The target is a DUF1492 domain-containing protein from Clostridium sp.

Target sequence: MTYQEKVKFLKRYQQIDMEINQLLLEKSEIFALGTKITPTYSNMPKGTGTSDKVQSTIEKLEAQENKINQKVDLLYKVKEDIEKTLYTVKDDTLRVLLRYRYINGLTWEKIAVNMHYTYQWVCKLHGEALRKLRVDSN

Starting nanobody binder, numbered sequentially along the chain: EVQLVESGGGLVQPGGSLRLSCTASGMIDSLRIMGWYRQAPGNQRELAATISNGGSAVYADSVKGRFTISRDKNTVYLQMNSLKPEDTAVYYCHLTLYSIGSGLQDYWGQGTQVTVSS

A model of the two together, with the target as the first chain:
């Protein structure tokens, strides 16, 4: 695997996590619209009424929850795959650095503070960690 | 088990301010969305505000510009300014998390009364 392919593999956890957060915010918006009492356009023709709005909202919430649950299942599978892959790096310091970055989501600056390294040293260690990382191609 | 501890409700005059807080304990490293819903007598429970672990917030139109949601790890705050009698309700802390095997889970606080009257 190339350097860029390894980074893409390791970033999958954070990417799915961000997608789940967006789906959760969308769920909140569906709920807010479905429970809104104030009509915005009182002169417009009403649809089929309040019970139809409630039923449509319930259906949208259920569909959104199914999407979220599917992504949650994927998130935990990807986390497990990444955690197993991190153990291909024998050096404990390099493994901690990768976990800080790709599981905990820390910035490079925060990693440097936590490990008591310079920013430049963290970047060097990251490169070494990726060289030692063995990712299954499948 | 997740537990929610709410505080900050009470009686206030119109135009006044209150700050609600809610702290989650238990599976806190799985927290995704925290927020506040409210329910006045005879009404459905409605969203007041939510905030993600990334800091993105959603507000109901009725509270925009007056309420501000913020979050520090497992604690969510609702700063309520320029309070009106129609803000009188029980305010419920809400959180959503997910876990292996259980999927998406919602938890609700016991509620705290906010009363806005002269």

All structures and binding changes here come from a computational model that judges predicted interfaces, not from measurements.

With G103P and L104E in place in CDR3, the binder is predicted to underperform the parent sequence, meaning the best design so far. Binder G103 has no steady contact, while L104 rests against target L24 and I68. The mutant cannot be placed reliably. A charge on that hydrophobic patch or a proline stiffening the loop could be responsible.

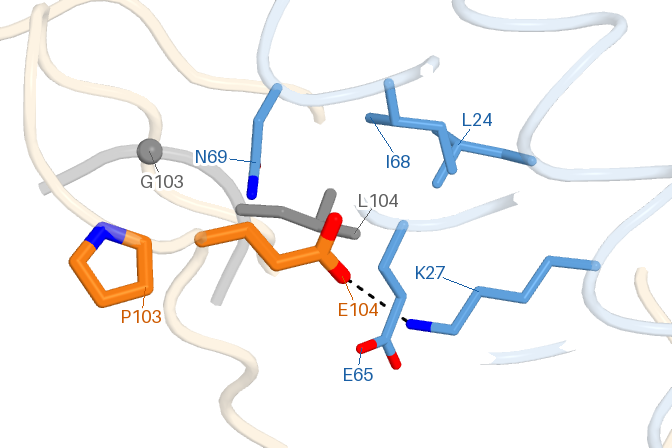
L104E and G103P near target L24, E65 and I68, with old side chains gray, new ones orange and target residues blue. These views use one predicted model apiece and draw its polar contacts as dashes; a bond that most other predictions lack is treated as absent in the text.

If G103E and L104K are made, the binder is expected to bind worse, and its position is again uncertain. Neither charge works at 104 in these pairs, which suggests that target L24 and I68 prefer a nonpolar partner, although both mutants also lose the flexible glycine.

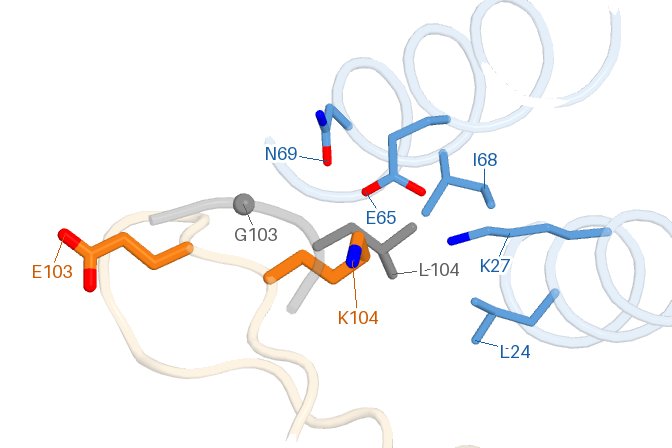
L104K and G103E near target L24, E65 and I68.

If I33L is introduced into CDR1, predicted binding stays about the same. Leucine covers target L24 and L25 just as isoleucine does, a reasonable exchange between hydrophobic side chains of equal size.

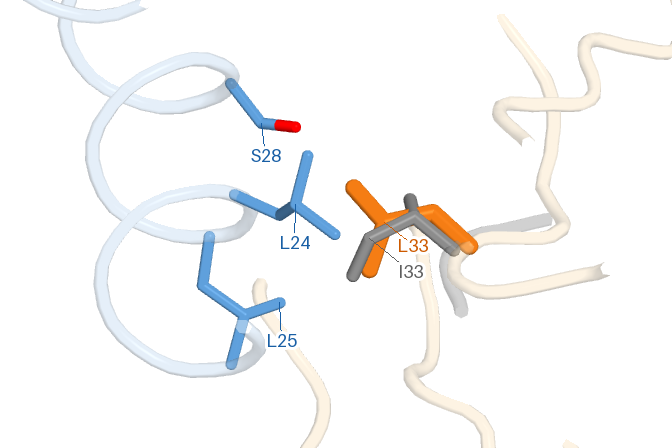
I33L beside target L24, L25 and S28.

The S56T mutant's affinity is estimated to be lower than that of the parent sequence. Binder S56, in CDR2, only grazes target L25, and the threonine mutant has no dependable pose. So light a contact does not explain the loss.

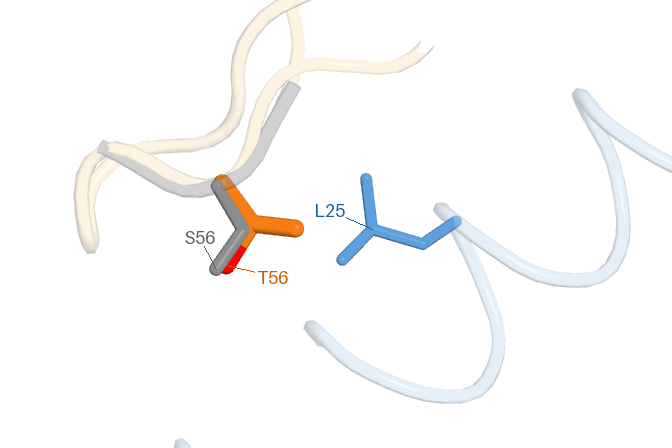
S56T near target L25, with the mutant laid onto the parent's pose.

Once R32F, T50I and L104Y are introduced, the modelled interaction weakens and the binding position becomes unclear. Phenylalanine cannot reproduce the salt bridge from binder R32 to target D17. However, isoleucine also removes a hydroxyl near target S28, and tyrosine adds bulk by target L24 and I68, so the blame cannot be assigned.

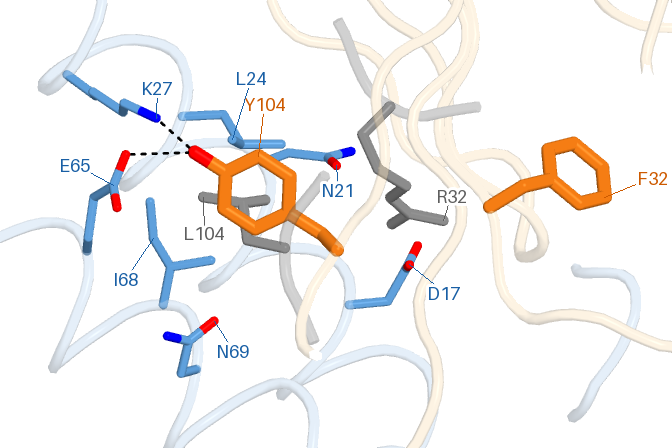
L104Y and R32F with target D17, N21, L24 and I68.

The S99R mutant is predicted to bind less tightly than the parent sequence. The CDR3 serine merely brushes target Y76, and with arginine no trustworthy pose emerges. The contacts offer no clear reason.

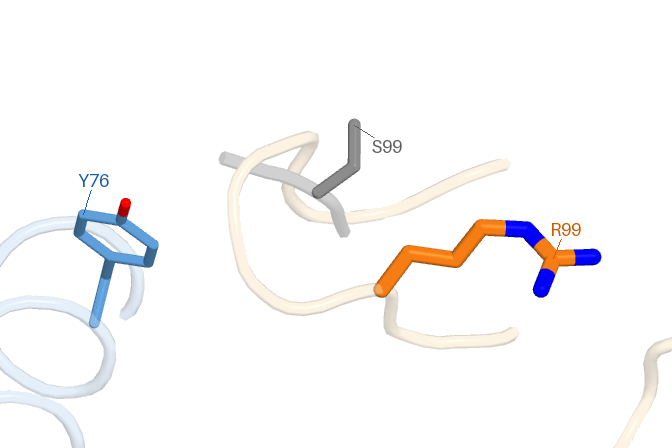
S99R beside target Y76.

With Y98I in place in CDR3, the binder is predicted to outbind the parent sequence. The tyrosine hydrogen-bonds to target D17, makes a backbone hydrogen bond with Y76, and lies against I20, V72, L75 and Y76. Isoleucine keeps only the packing with V72 and Y76, and binder L104 loses touch with target L24. A compact aliphatic group may fit this hydrophobic surface more comfortably, despite making fewer contacts. Y98I is carried forward.

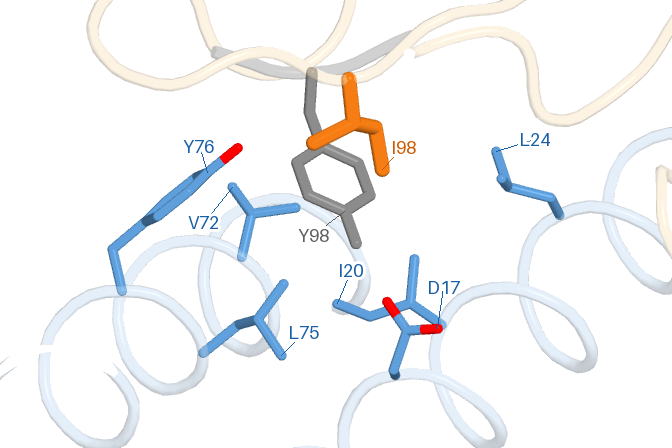
Y98I among target D17, I20, V72, L75 and Y76.

If R32H is made in CDR1, the binder is expected to bind far worse. The arginine now forms a salt bridge with target D17, hydrogen-bonds to N21 and leans on L24, whereas the histidine mutant cannot be positioned with confidence. Histidine is shorter and mostly uncharged, so this single mutation suggests that arginine's reach and charge matter.

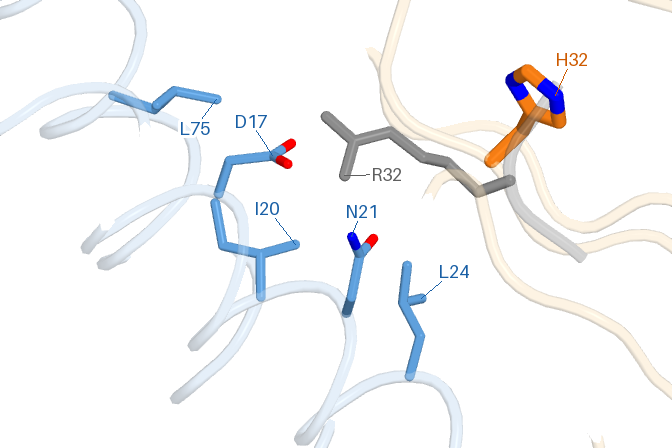
R32H facing target D17, N21 and L24.

If S56E and I100V are introduced, predicted binding improves. Glutamate turns the faint contact with target L25 into real packing, probably through its methylene groups. Valine stays against target Y76 but loses the backbone hydrogen bond there, while binder L104 gains one with target N69. Neither mutation is tested alone, and both join the parent sequence.

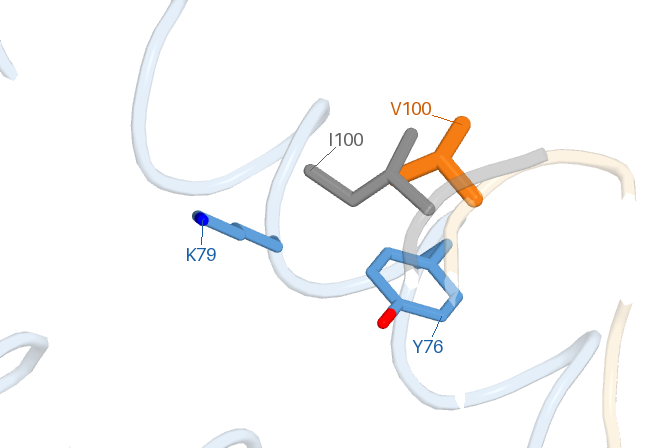
I100V near target Y76 and K79.

The S99R mutant of this newer parent sequence has an estimated affinity close to the parent's. Arginine, like serine, only skims target Y76. Elsewhere, binder L104 regains target L24 but loses its bond to N69, and binder V58 leaves target S28. The same mutation hurt earlier, so its effect seems to depend on the surrounding sequence. It is not kept.

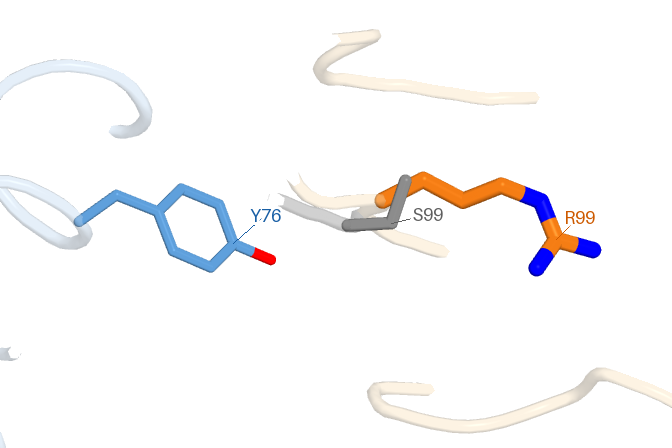
S99R beside target Y76.

Once D106H is introduced into CDR3, the modelled interaction strengthens. The aspartate hardly reaches target K27, while histidine hydrogen-bonds to target E65. Replacing a negative charge near that glutamate with a donor plausibly helps. Binder L104 also recovers target L24, although binder L47, S52 and N53 lose their contacts with target A32, L25 and N21, respectively. D106H is carried forward.

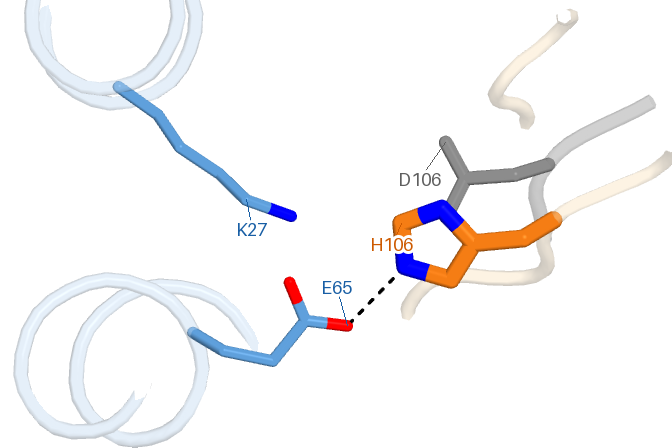
D106H with target K27 and E65.

The E56H mutant is predicted to bind far less tightly than the parent sequence. The pose shifts: histidine leaves target L25 for M18 and a backbone hydrogen bond with N21. Binder I98 gains contacts with target Y76, but framework Y37 comes away from target F31. The new contacts apparently cannot make up for the disturbed arrangement.

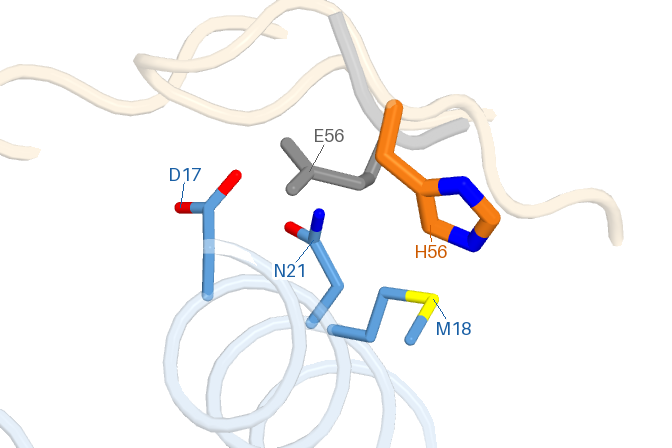
E56H near target D17, M18 and N21, with the old binder laid onto the new pose.

With I33V, T50D and V100R in place, the binder appears in the model to match the parent sequence. Valine still meets target L24, aspartate keeps threonine's hydrogen bond to target S28 and adds packing there, and arginine still lies against target Y76. Binder L47 regains target A32. Each position keeps its role, which may explain the tolerance, and the parent sequence stands.

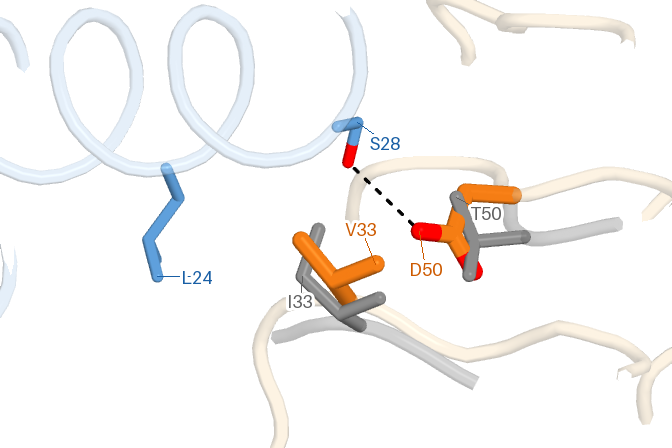
I33V and T50D with target L24 and S28.

If V58L is made in CDR2, the binder is expected to bind worse. Both side chains sit against target S28 and E29, but the neighbors rearrange. Binder T50 loses its hydrogen bond to S28, and binder L47 trades target S28 and F31 for A32. Binder N53 and H106 gain hydrogen bonds to target N21 and K27. These mixed changes leave the cause unclear.

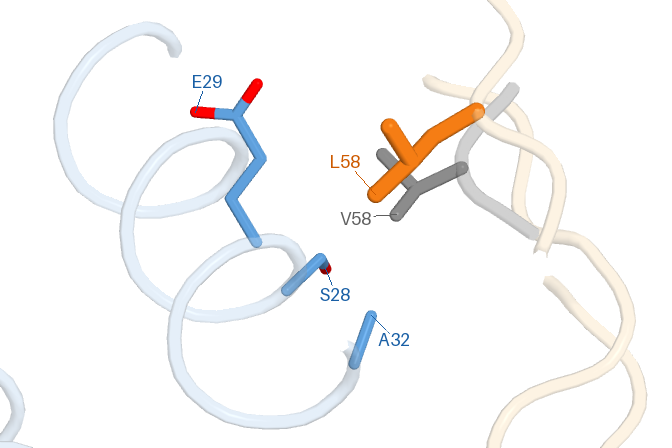
V58L beside target S28, E29 and A32.

If I33L is introduced into the current parent sequence, predicted binding again stays about the same. Either residue contacts target L24, while binder N53 gains a hydrogen bond to target N21 and binder T50 loses its own to target S28. The parent sequence is unchanged.

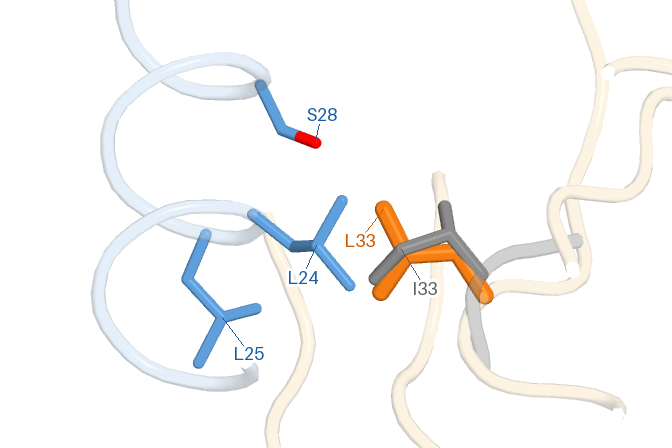
I33L beside target L24, L25 and S28.

The affinity of the mutant carrying Y59L and L104F is estimated to be far lower than that of the parent sequence. Position 59 in CDR2 loses its slight contact with target A32. Phenylalanine at 104 keeps target L24 and I68 and adds E65, but the backbone hydrogen bond to N69 disappears. The ring may be too bulky, as tyrosine may have been, though Y59L could equally be at fault.

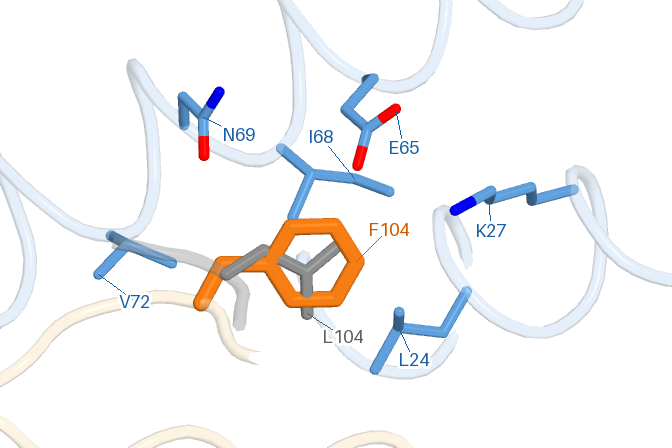
L104F among target L24, E65, I68 and N69.

Once I33L, V58L and L97Q are introduced together, the modelled interaction strengthens. Binder L33 now spans target L24 and L25, L58 stays against target S28 and E29, and CDR3 position 97 has no steady contact before or after. Binder N53 gains target N21, I98 gains target Y76, and L47 moves from target F31 to A32, while T50 loses its bond to target S28. Alone, I33L is neutral and V58L harmful, so the gain presumably comes from L97Q acting indirectly or from the combination. All three are kept.

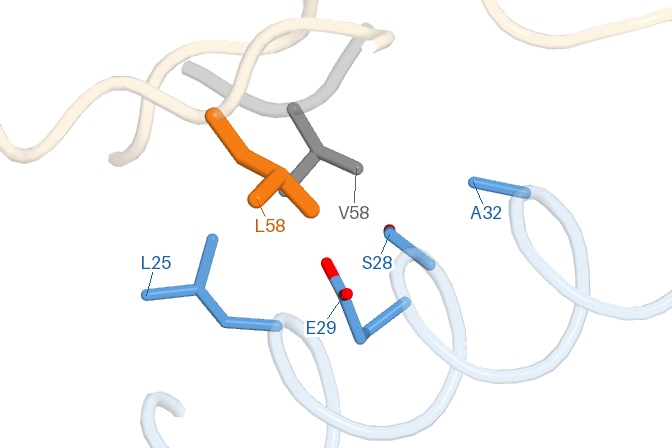
V58L with target L25, S28, E29 and A32.

This last mutant is the best design overall, carrying I33L, S56E, V58L, L97Q, Y98I, I100V and D106H. Its interface is modelled with confidence, and it is predicted to bind far better than the starting nanobody.

Final sequence: EVQLVESGGGLVQPGGSLRLSCTASGMIDSLRLMGWYRQAPGNQRELAATISNGGEALYADSVKGRFTISRDKNTVYLQMNSLKPEDTAVYYCHLTQISVGSGLQHYWGQGTQVTVSS

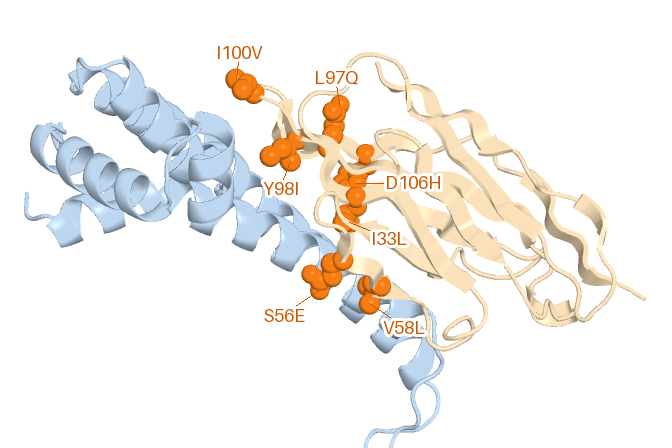
The final complex, with the target pale blue, the binder pale orange and side chains that differ from the start as orange spheres.

Against this target, the predictions favor medium-sized aliphatic side chains on the hydrophobic helix faces: leucine or isoleucine at binder 33 for target L24 and L25, leucine at 104 for target L24 and I68, and isoleucine at 98 for target V72 and Y76. Binder V100 also covers target Y76, though this position seems more permissive. Framework Y37 and L47 extend the surface over target F31 and A32.

Around that core, the predictions favor matched polar partners: binder R32 for target D17 and N21, N53 for target N21, D61 for target K36, and a donor such as histidine at 106 for target E65. Binder E56 against target L25, and L58 against target S28 and E29, are supported only alongside their companion mutations.

The clearest things to avoid are histidine at binder 32 and histidine or threonine at 56. Charged or aromatic residues at 104 also fare poorly, although they are only tried together with other mutations.